User: My target is a MerR-type helix-turn-helix domain protein from Pseudomonadota, and my binder is an 84-residue minibinder.

Target: MKIGELSKFSQISIRMLRYYEEEGLLSPKRTVSGYRQFEIDDIDRVKLIHKLNSAGLTLKVIRKILPCWQYQSNKFSPCKEFKNGLSETLLKLDKQIELLQQSRSHLITLLKENK

Starting binder: SAEIERRLRAAEETVARLEREVRSFSEEEADAFERQFGTLRESILALDQAYKREGASEAFKYRLYDIYARLWDAKQRVFERRAQ

Modelled complex:
């Protein structure tokens, strides 16, 4: 499977697929002509990377946890890397929620003071 | 080849697993999932029959890629419903 075919069937841009490779998330073999050769399992792999990145995991965290993915059962094994990566991401998300709550509280106070 | 037959068998096994997972959903939700699984089963069967008759072609590869992309979508839809 060439990179254009992977892009078509995964619906992830060629630019993003090259970025995943650069970050060590994809390691395609090369053909004798020098083109990247992807496997059919790479469709699932790149879609999973995109889903996790959209959920707030960085590509650095995804690289560490991706080896814990079990394609047959469609879930992560409870490996140390998975637990640590999720905990790190949750701490960042909790901090963001706290900051948003502080902003919300400030606006409520302004509304009350200026009724 | 043995790899292609393995991939087609794995695709069918995935659909069968998803069918079992949705049995506890509401009737309306289960009906929508069953339609998706039905189209997947038809595509897998048709491709398996084409392989047995004619072997693998370039068009065959694209059909197999499409099935695997659709399997991923089905797996995520079931997972997301179960997480609610």
């Amino acid at each position: 499977m060439k990179i254009g075919e992977l892009s078509k069937f995964s619906q992830i841009s060629i630019r993003m697929l090259r970025y995943y490779e650069e970050e060590g998330l994809l390691s395609p073999k090369r053909t004798v002509s020098g083109y990247r050769q992807f496997e059919i399992d790479d469709i699932d792999r790149v879609k999973l990377i995109h889903k996790l990145n959209s959920a707030g995991l960085t590509l650095k965290v995804i690289r560490k946890i991706l080896p814990c993915w079990q394609y047959q059962s469609n879930k992560f094994s409870p490996c140390k890397e998975f637990k640590n990566g999720l905990s790190e991401t949750l701490l960042k998300l909790d901090k963001q929620i706290e900051l948003l709550q502080q902003s919300r509280s400030h606006l409520i106070t302004l509304l009350k003071e200026n009724k | 080849s043995a790899e292609i037959e393995r991939r087609l068998r794995a695709a069918e096994e995935t659909v069968a697993r998803l069918e079992r997972e949705v049995r506890s959903f509401s009737e309306e939700e289960a009906d929508a999932f069953e339609r998706q699984f039905g189209t997947l089963r038809e595509s897998i069967l048709a491709l398996d029959q084409a392989y047995k008759r004619e072997g693998a072609s370039e068009a065959f590869k694209y059909r197999l890629y499409d099935i695997y992309a659709r399997l991923w979508d089905a797996k995520q839809r079931v997972f997301e419903r179960r997480a609610q």

What is the site like?

Advisor: Its helices present hydrophobic residues such as Phe9 and Ile40 among charged ones such as Glu5, Asp44, Lys47 and Lys51, with a loop around Asn74 alongside. The starting binder, our first reference, meets it mainly through helix 3. All structures and binding outcomes here are computed, and none has been measured.

User: Binder Lys75 forms a salt bridge with target Asp44 and rests against Asn74. Is the predicted effect of Lys75Met on affinity positive, negative or null?

Advisor: Strongly negative. The mutant cannot be placed reliably on the target. Methionine has similar reach but no charge, so the pairing with Asp44 probably matters.

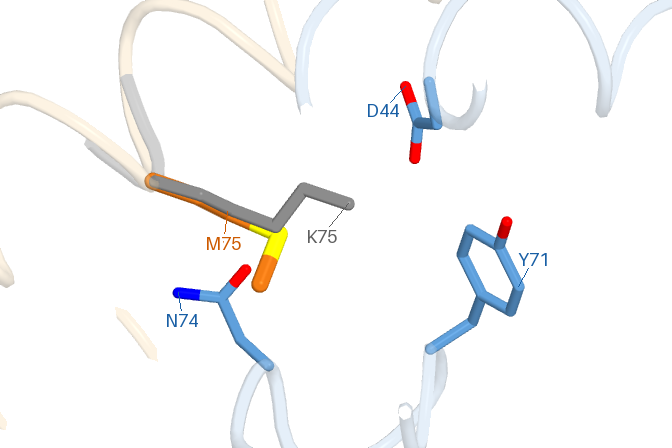
Lys75Met laid onto the reference pose near target Asp44, Tyr71 and Asn74, with the old side chain gray, the new one orange and target residues blue. Dashes in these pictures mark polar contacts in a single prediction; some don't hold up in repeat predictions, and the text doesn't count them.

User: Binder Tyr65 lies against target Met1, Phe9 and Ile40. Should Tyr65Leu bind better or worse than the reference?

Advisor: Far worse, by prediction, with no dependable binding arrangement. Leucine is hydrophobic, but may be too short to span that patch.

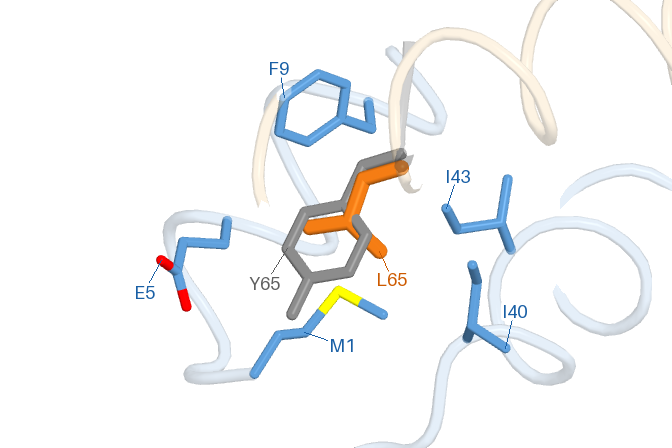
Tyr65Leu with target Met1, Glu5, Phe9, Ile40 and Ile43.

User: I only have budget for predicted improvements. Does Asp73Arg qualify? Binder Asp73 has a salt bridge to target Lys47.

Advisor: It doesn't; predicted binding goes down. The arginine finds no lasting partner, presumably because it offers a positive charge to a lysine.

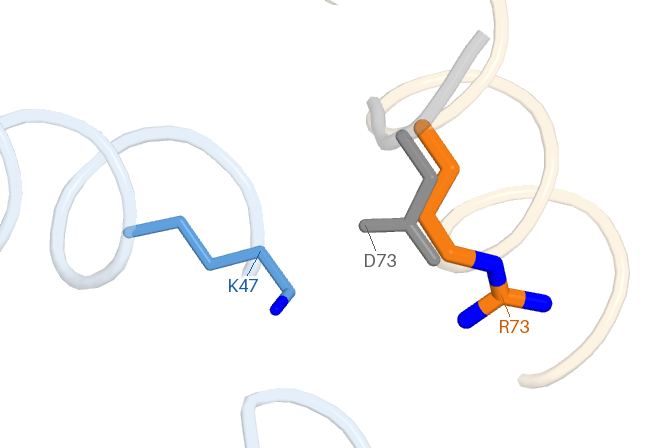
Asp73Arg with target Lys47.

User: Binder Ala69 only grazes target Phe9 and Ile43. What is the computed effect of Ala69Lys?

Advisor: Strongly negative, and the model settles on no clear complex. A long, charged side chain probably fits poorly beside these hydrophobic residues.

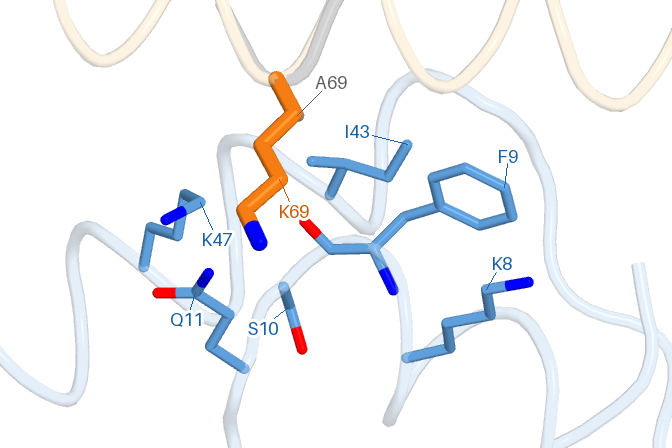
Ala69Lys laid onto the reference pose, with target residues including Phe9, Ile43 and Lys47.

User: Back at binder Tyr65, over target Met1, Phe9 and Ile40, would Tyr65Glu be expected to bind better or worse?

Advisor: Much worse; its placement becomes uncertain. Glutamate removes the ring and brings a charge to a hydrophobic patch near target Glu5, both likely costs.

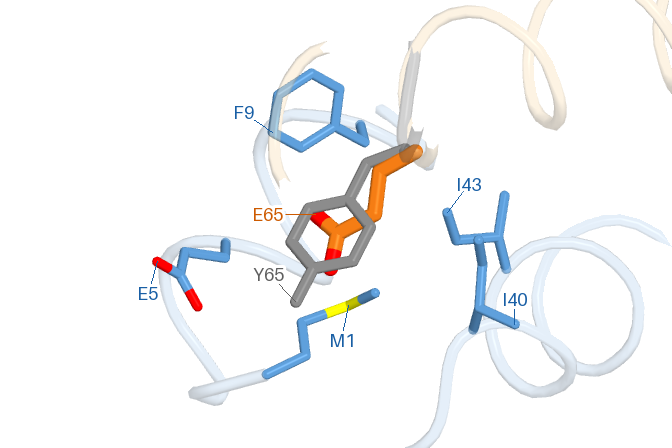
Tyr65Glu laid onto the reference pose, with target Met1, Glu5, Phe9, Ile40 and Ile43.

User: Does Tyr65Ser, replacing the same ring on that patch, qualify for my budget?

Advisor: No, predicted binding falls sharply. Serine reaches only target Phe9, and the binder shifts. Binder Arg41 and Asp48 move onto the target, while Arg7 lets go and Tyr62 loses its hydrogen bond to target Glu5. The ring seems to help fix the binder's position.

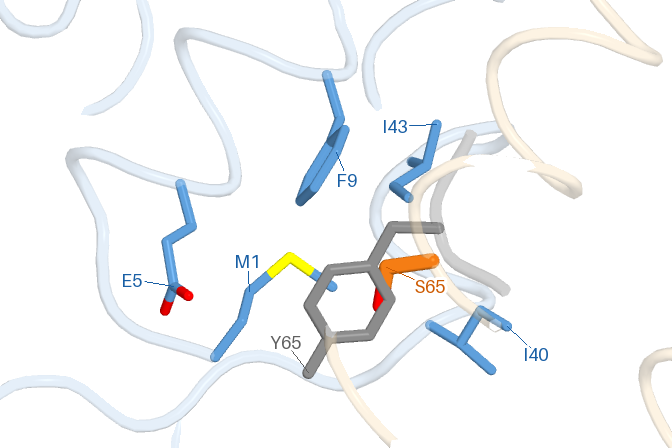
Tyr65Ser with target Met1, Glu5, Phe9, Ile40 and Ile43.

User: Binder Glu58 sits near target Glu5, another negative charge. Is Glu58Asp predicted to be positive, negative or null?

Advisor: Null, or nearly, so the reference stays. The shorter aspartate has no persistent target contact, and binder Lys75 slips off target Asn74. Any repulsion relieved may have been minor.

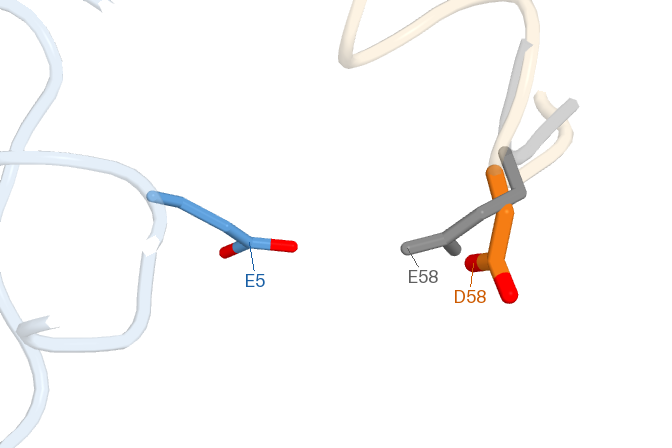
Glu58Asp with target Glu5.

User: Binder Trp72 leans on target Asp44, Lys47 and Lys51. I'm deciding whether to order Trp72Asp. How does it compare?

Advisor: Worse; modelled binding drops. The aspartate forms a salt bridge with Lys47 but also presses against the like-charged Asp44. Elsewhere, binder Arg7 and Asp66 lose contacts as Arg41 and Asp48 gain them. An ion pair apparently cannot replace the broad ring.

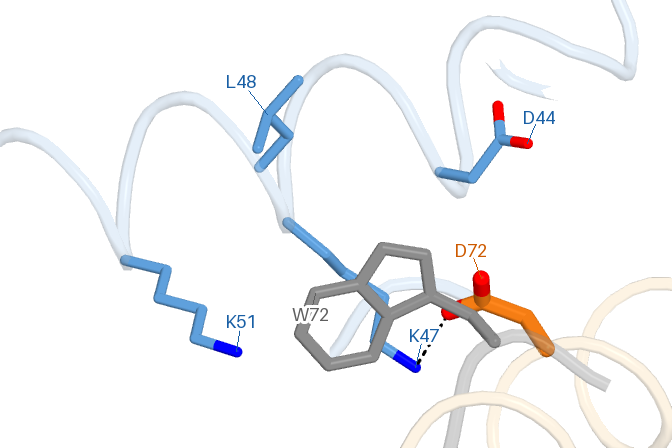
Trp72Asp with target Asp44, Lys47, Leu48 and Lys51.

User: Does Asp73Leu make the budget? It replaces the binder aspartate paired with target Lys47.

Advisor: It doesn't; computed binding drops steeply, leaving no trustworthy pose. Both substitutions here suggest the negative charge is valuable, though the contacts don't explain why leucine fares worse than arginine.

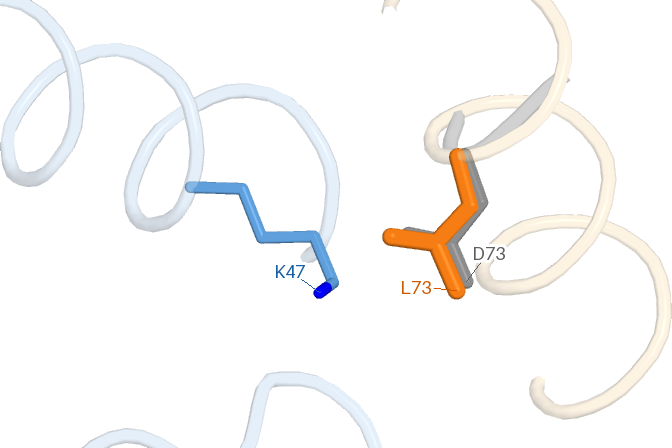
Asp73Leu laid onto the reference pose, with target Lys47.

User: Binder Tyr62 hydrogen-bonds to target Glu5 and lies against it and Phe9. What effect is expected from Tyr62Leu?

Advisor: About null, and it is not kept. Leucine loses the hydrogen bond but still touches both residues, and binder Ala69 settles against Phe9. Nonpolar contact seems sufficient here.

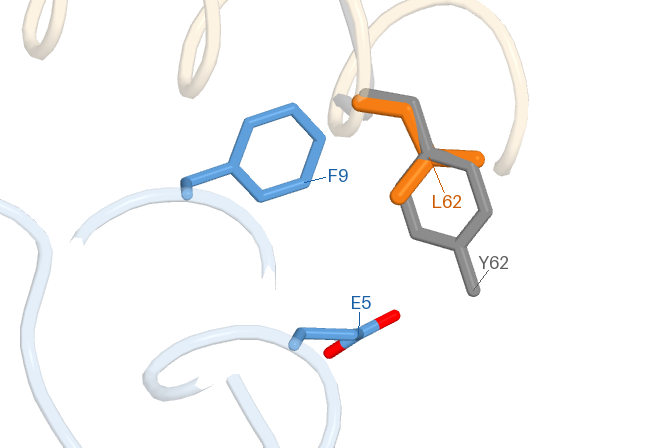
Tyr62Leu with target Glu5 and Phe9.

User: Binder Leu64 touches target Ile40. Is Leu64Lys predicted to bind better or worse?

Advisor: Far worse, with no convincing docked structure. A charge beside Ile40 may be unwelcome, or the leucine may support the binder's own fold.

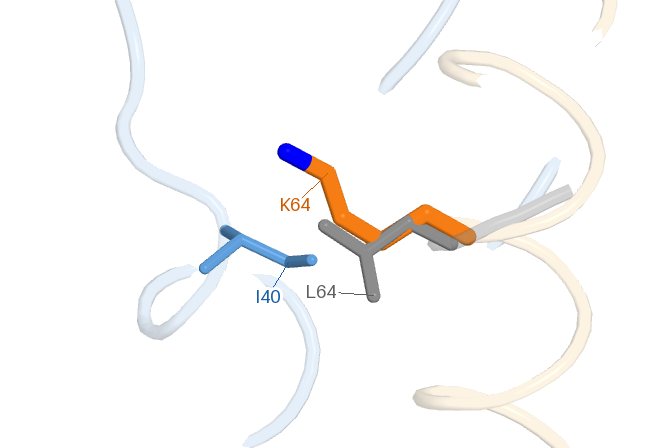
Leu64Lys with target Ile40.

User: Would Tyr65Ile qualify, in place of the binder ring covering target Met1, Phe9 and Ile40?

Advisor: No, predicted binding is much lower and the pose is unresolved. As with leucine, hydrophobicity without the ring's reach appears inadequate.

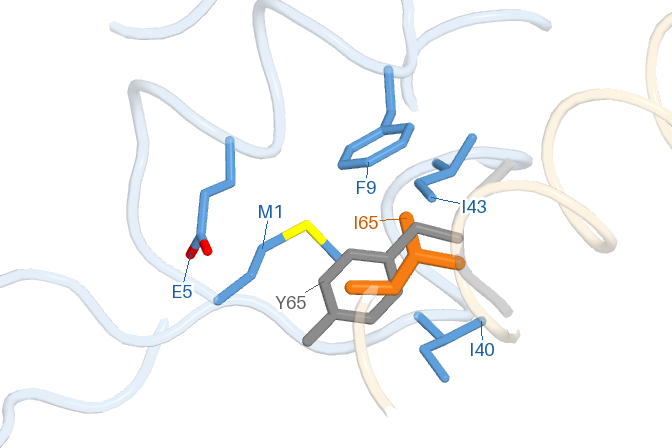
Tyr65Ile with target Met1, Glu5, Phe9, Ile40 and Ile43.

User: Binder Lys52, on helix 2, has no consistent target contact. Is Lys52Asn positive, negative or null?

Advisor: Essentially null in the prediction, so the lysine stays. Asparagine doesn't engage the target either, which likely explains the indifference.

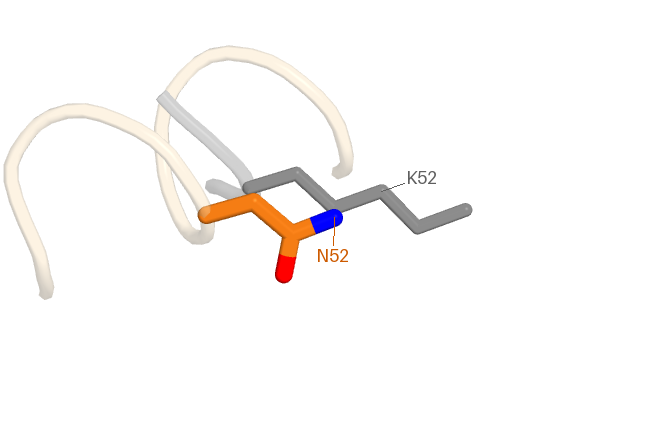
Lys52Asn, with no target residue near enough to draw.

User: Should I order Tyr65Trp? It changes the binder ring that meets target Met1, Phe9 and Ile40.

Advisor: It is predicted to bind worse, though it loses less than the other substitutions here. Tryptophan keeps those contacts and adds target Glu5, so the contacts alone don't explain the drop. An aromatic ring seems to help, with tyrosine's shape fitting best.

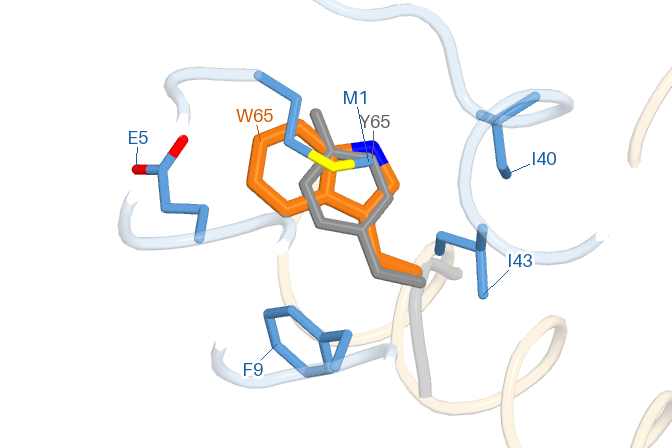
Tyr65Trp with target Met1, Glu5, Phe9, Ile40 and Ile43.

User: Binder Tyr68 rests on target Ile40. Does Tyr68Ile qualify for my budget?

Advisor: It qualifies; predicted binding goes up, and this mutant becomes the reference. Isoleucine touches target Ile40, Ile43 and Asp44. On helix 2, binder Arg41 gains a salt bridge to Asp44 and contact with target Tyr71, and Phe37 reaches target Asn74. Binder Arg7 leaves target Ile40 and Asp41, and Leu64 also leaves Ile40. The compact side chain probably lets the binder seat differently and more snugly.

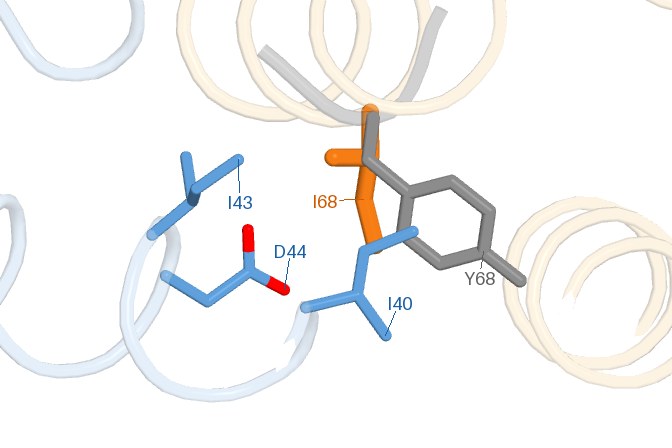
Tyr68Ile with target Ile40, Ile43 and Asp44.

User: In this reference, binder Ala69 just brushes target Phe9, Ile43 and Lys47. What is the effect of Ala69Lys now?

Advisor: Negative, by prediction. The lysine contacts target Gln11 and Lys47. Binder Asp66 comes off target Phe9, and binder Trp72 trades target Trp69 and Asn74 for Lys51. Both attempts suggest there is little room for a long, positive side chain.

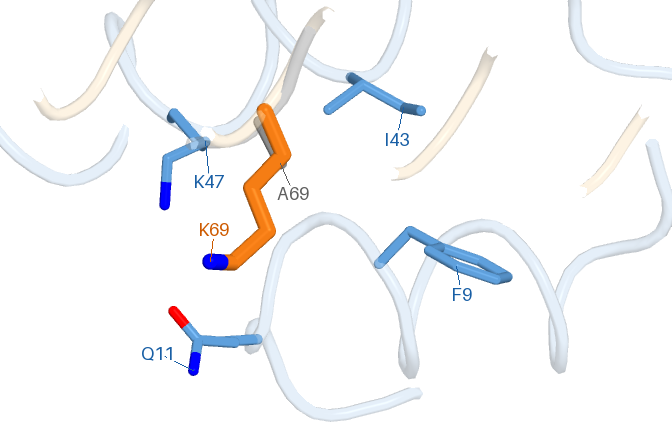
Ala69Lys with target Phe9, Gln11, Ile43 and Lys47.

User: Binder Gly38, on helix 2, hardly reaches target Gln72. Is Gly38Gln expected to bind better or worse?

Advisor: Neither; it's about the same, and is not carried forward. Glutamine lies against Gln72, but binder Phe37 loses target Asn74, and binder Trp72 loses target Trp69 and Asn74. The gain and losses may cancel.

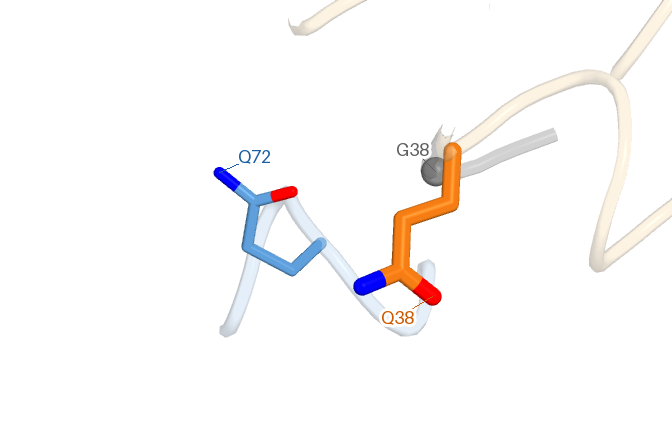
Gly38Gln with target Gln72.

User: Binder Trp72 now covers target Asp44, Lys47, Leu48, Trp69 and Asn74. Does Trp72Gln make the budget?

Advisor: It doesn't; modelled binding goes down. Glutamine keeps only Asp44 and Lys47, although binder Lys75 gains a hydrogen bond to Asn74. As with aspartate, a smaller polar side chain probably covers too little surface.

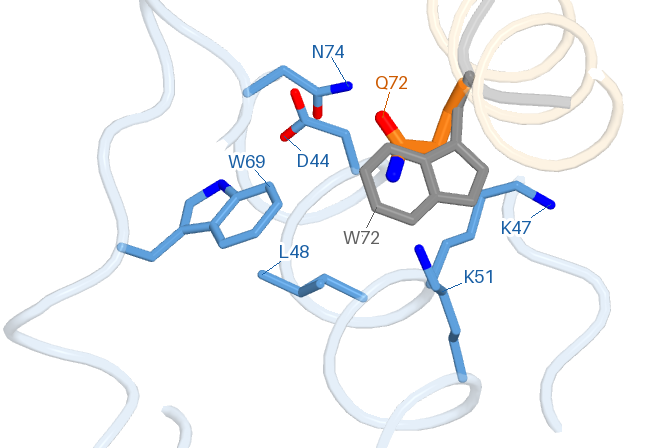
Trp72Gln with target Asp44, Lys47, Leu48, Lys51, Trp69 and Asn74.

User: Returning to binder Gly38 and its faint contact with target Gln72, is Gly38Met predicted to be positive, negative or null?

Advisor: Positive, and it becomes the reference. Methionine lies against target Tyr71 as well as Gln72. Binder Lys75 now touches Tyr71 and hydrogen-bonds to its backbone and to target Asn74. Binder Phe37 and Trp72 lose contact with Asn74, and Gln76 no longer rests against target Lys51. Since glutamine brought no gain, the benefit likely comes from a nonpolar side chain meeting the Tyr71 ring.

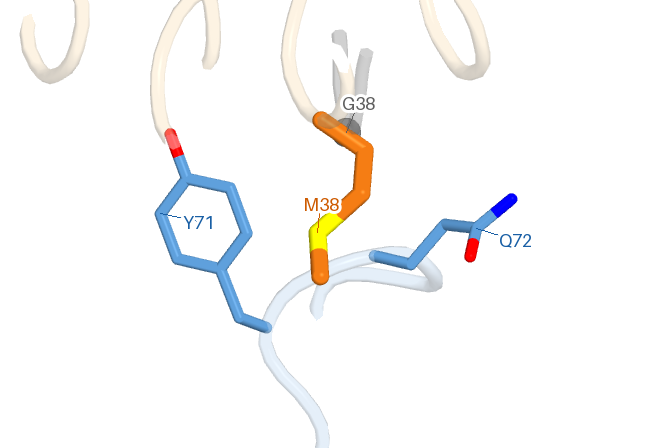
Gly38Met with target Tyr71 and Gln72.

User: Which design is best overall?

Advisor: Gly38Met + Tyr68Ile, which has a confidently modelled interface and is predicted to bind far better than the starting binder.

Final binder: SAEIERRLRAAEETVARLEREVRSFSEEEADAFERQFMTLRESILALDQAYKREGASEAFKYRLYDIIARLWDAKQRVFERRAQ

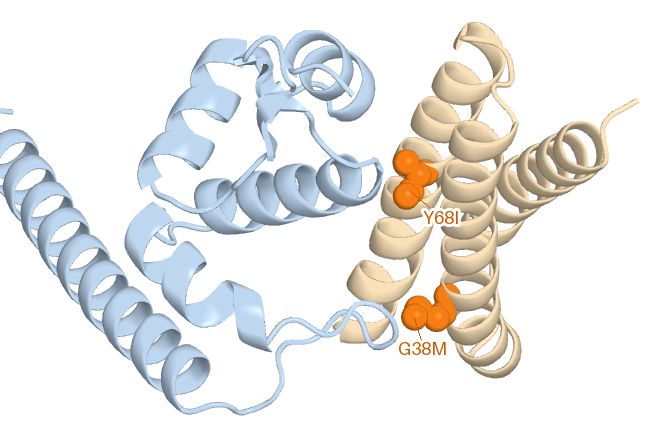
The whole final complex, with the target pale blue, the binder pale orange and the side chains that differ from the start as orange spheres.

User: What does this target want from a binder?

Advisor: The predictions favor hydrophobic side chains of particular sizes on helix 3. Binder position 65 needs tyrosine across target Met1, Phe9, Ile40 and Ile43, with a compact isoleucine at 68 and a small alanine at 69. Tryptophan at 72 spans target Asp44, Lys47, Leu48, Trp69 and Tyr71. On helix 2, methionine at 38 extends the interface onto that target loop.

They also favor keeping binder Asp73 opposite target Lys47, and binder Lys75, which starts paired with target Asp44 and ends bonded to the loop. The final model has salt bridges from binder Arg41, Lys52, Lys61 and Glu80 to target Asp44, Glu39, Glu5 and Lys51 respectively, but their value is untested in that design. In the starting binder, positions 52, 58 and 62 tolerate the substitutions tried.

The changes to avoid, by these predictions, are lysine at binder position 64 or 69, replacing Tyr65, putting a smaller polar residue at 72, and removing the native charge at 73 or 75.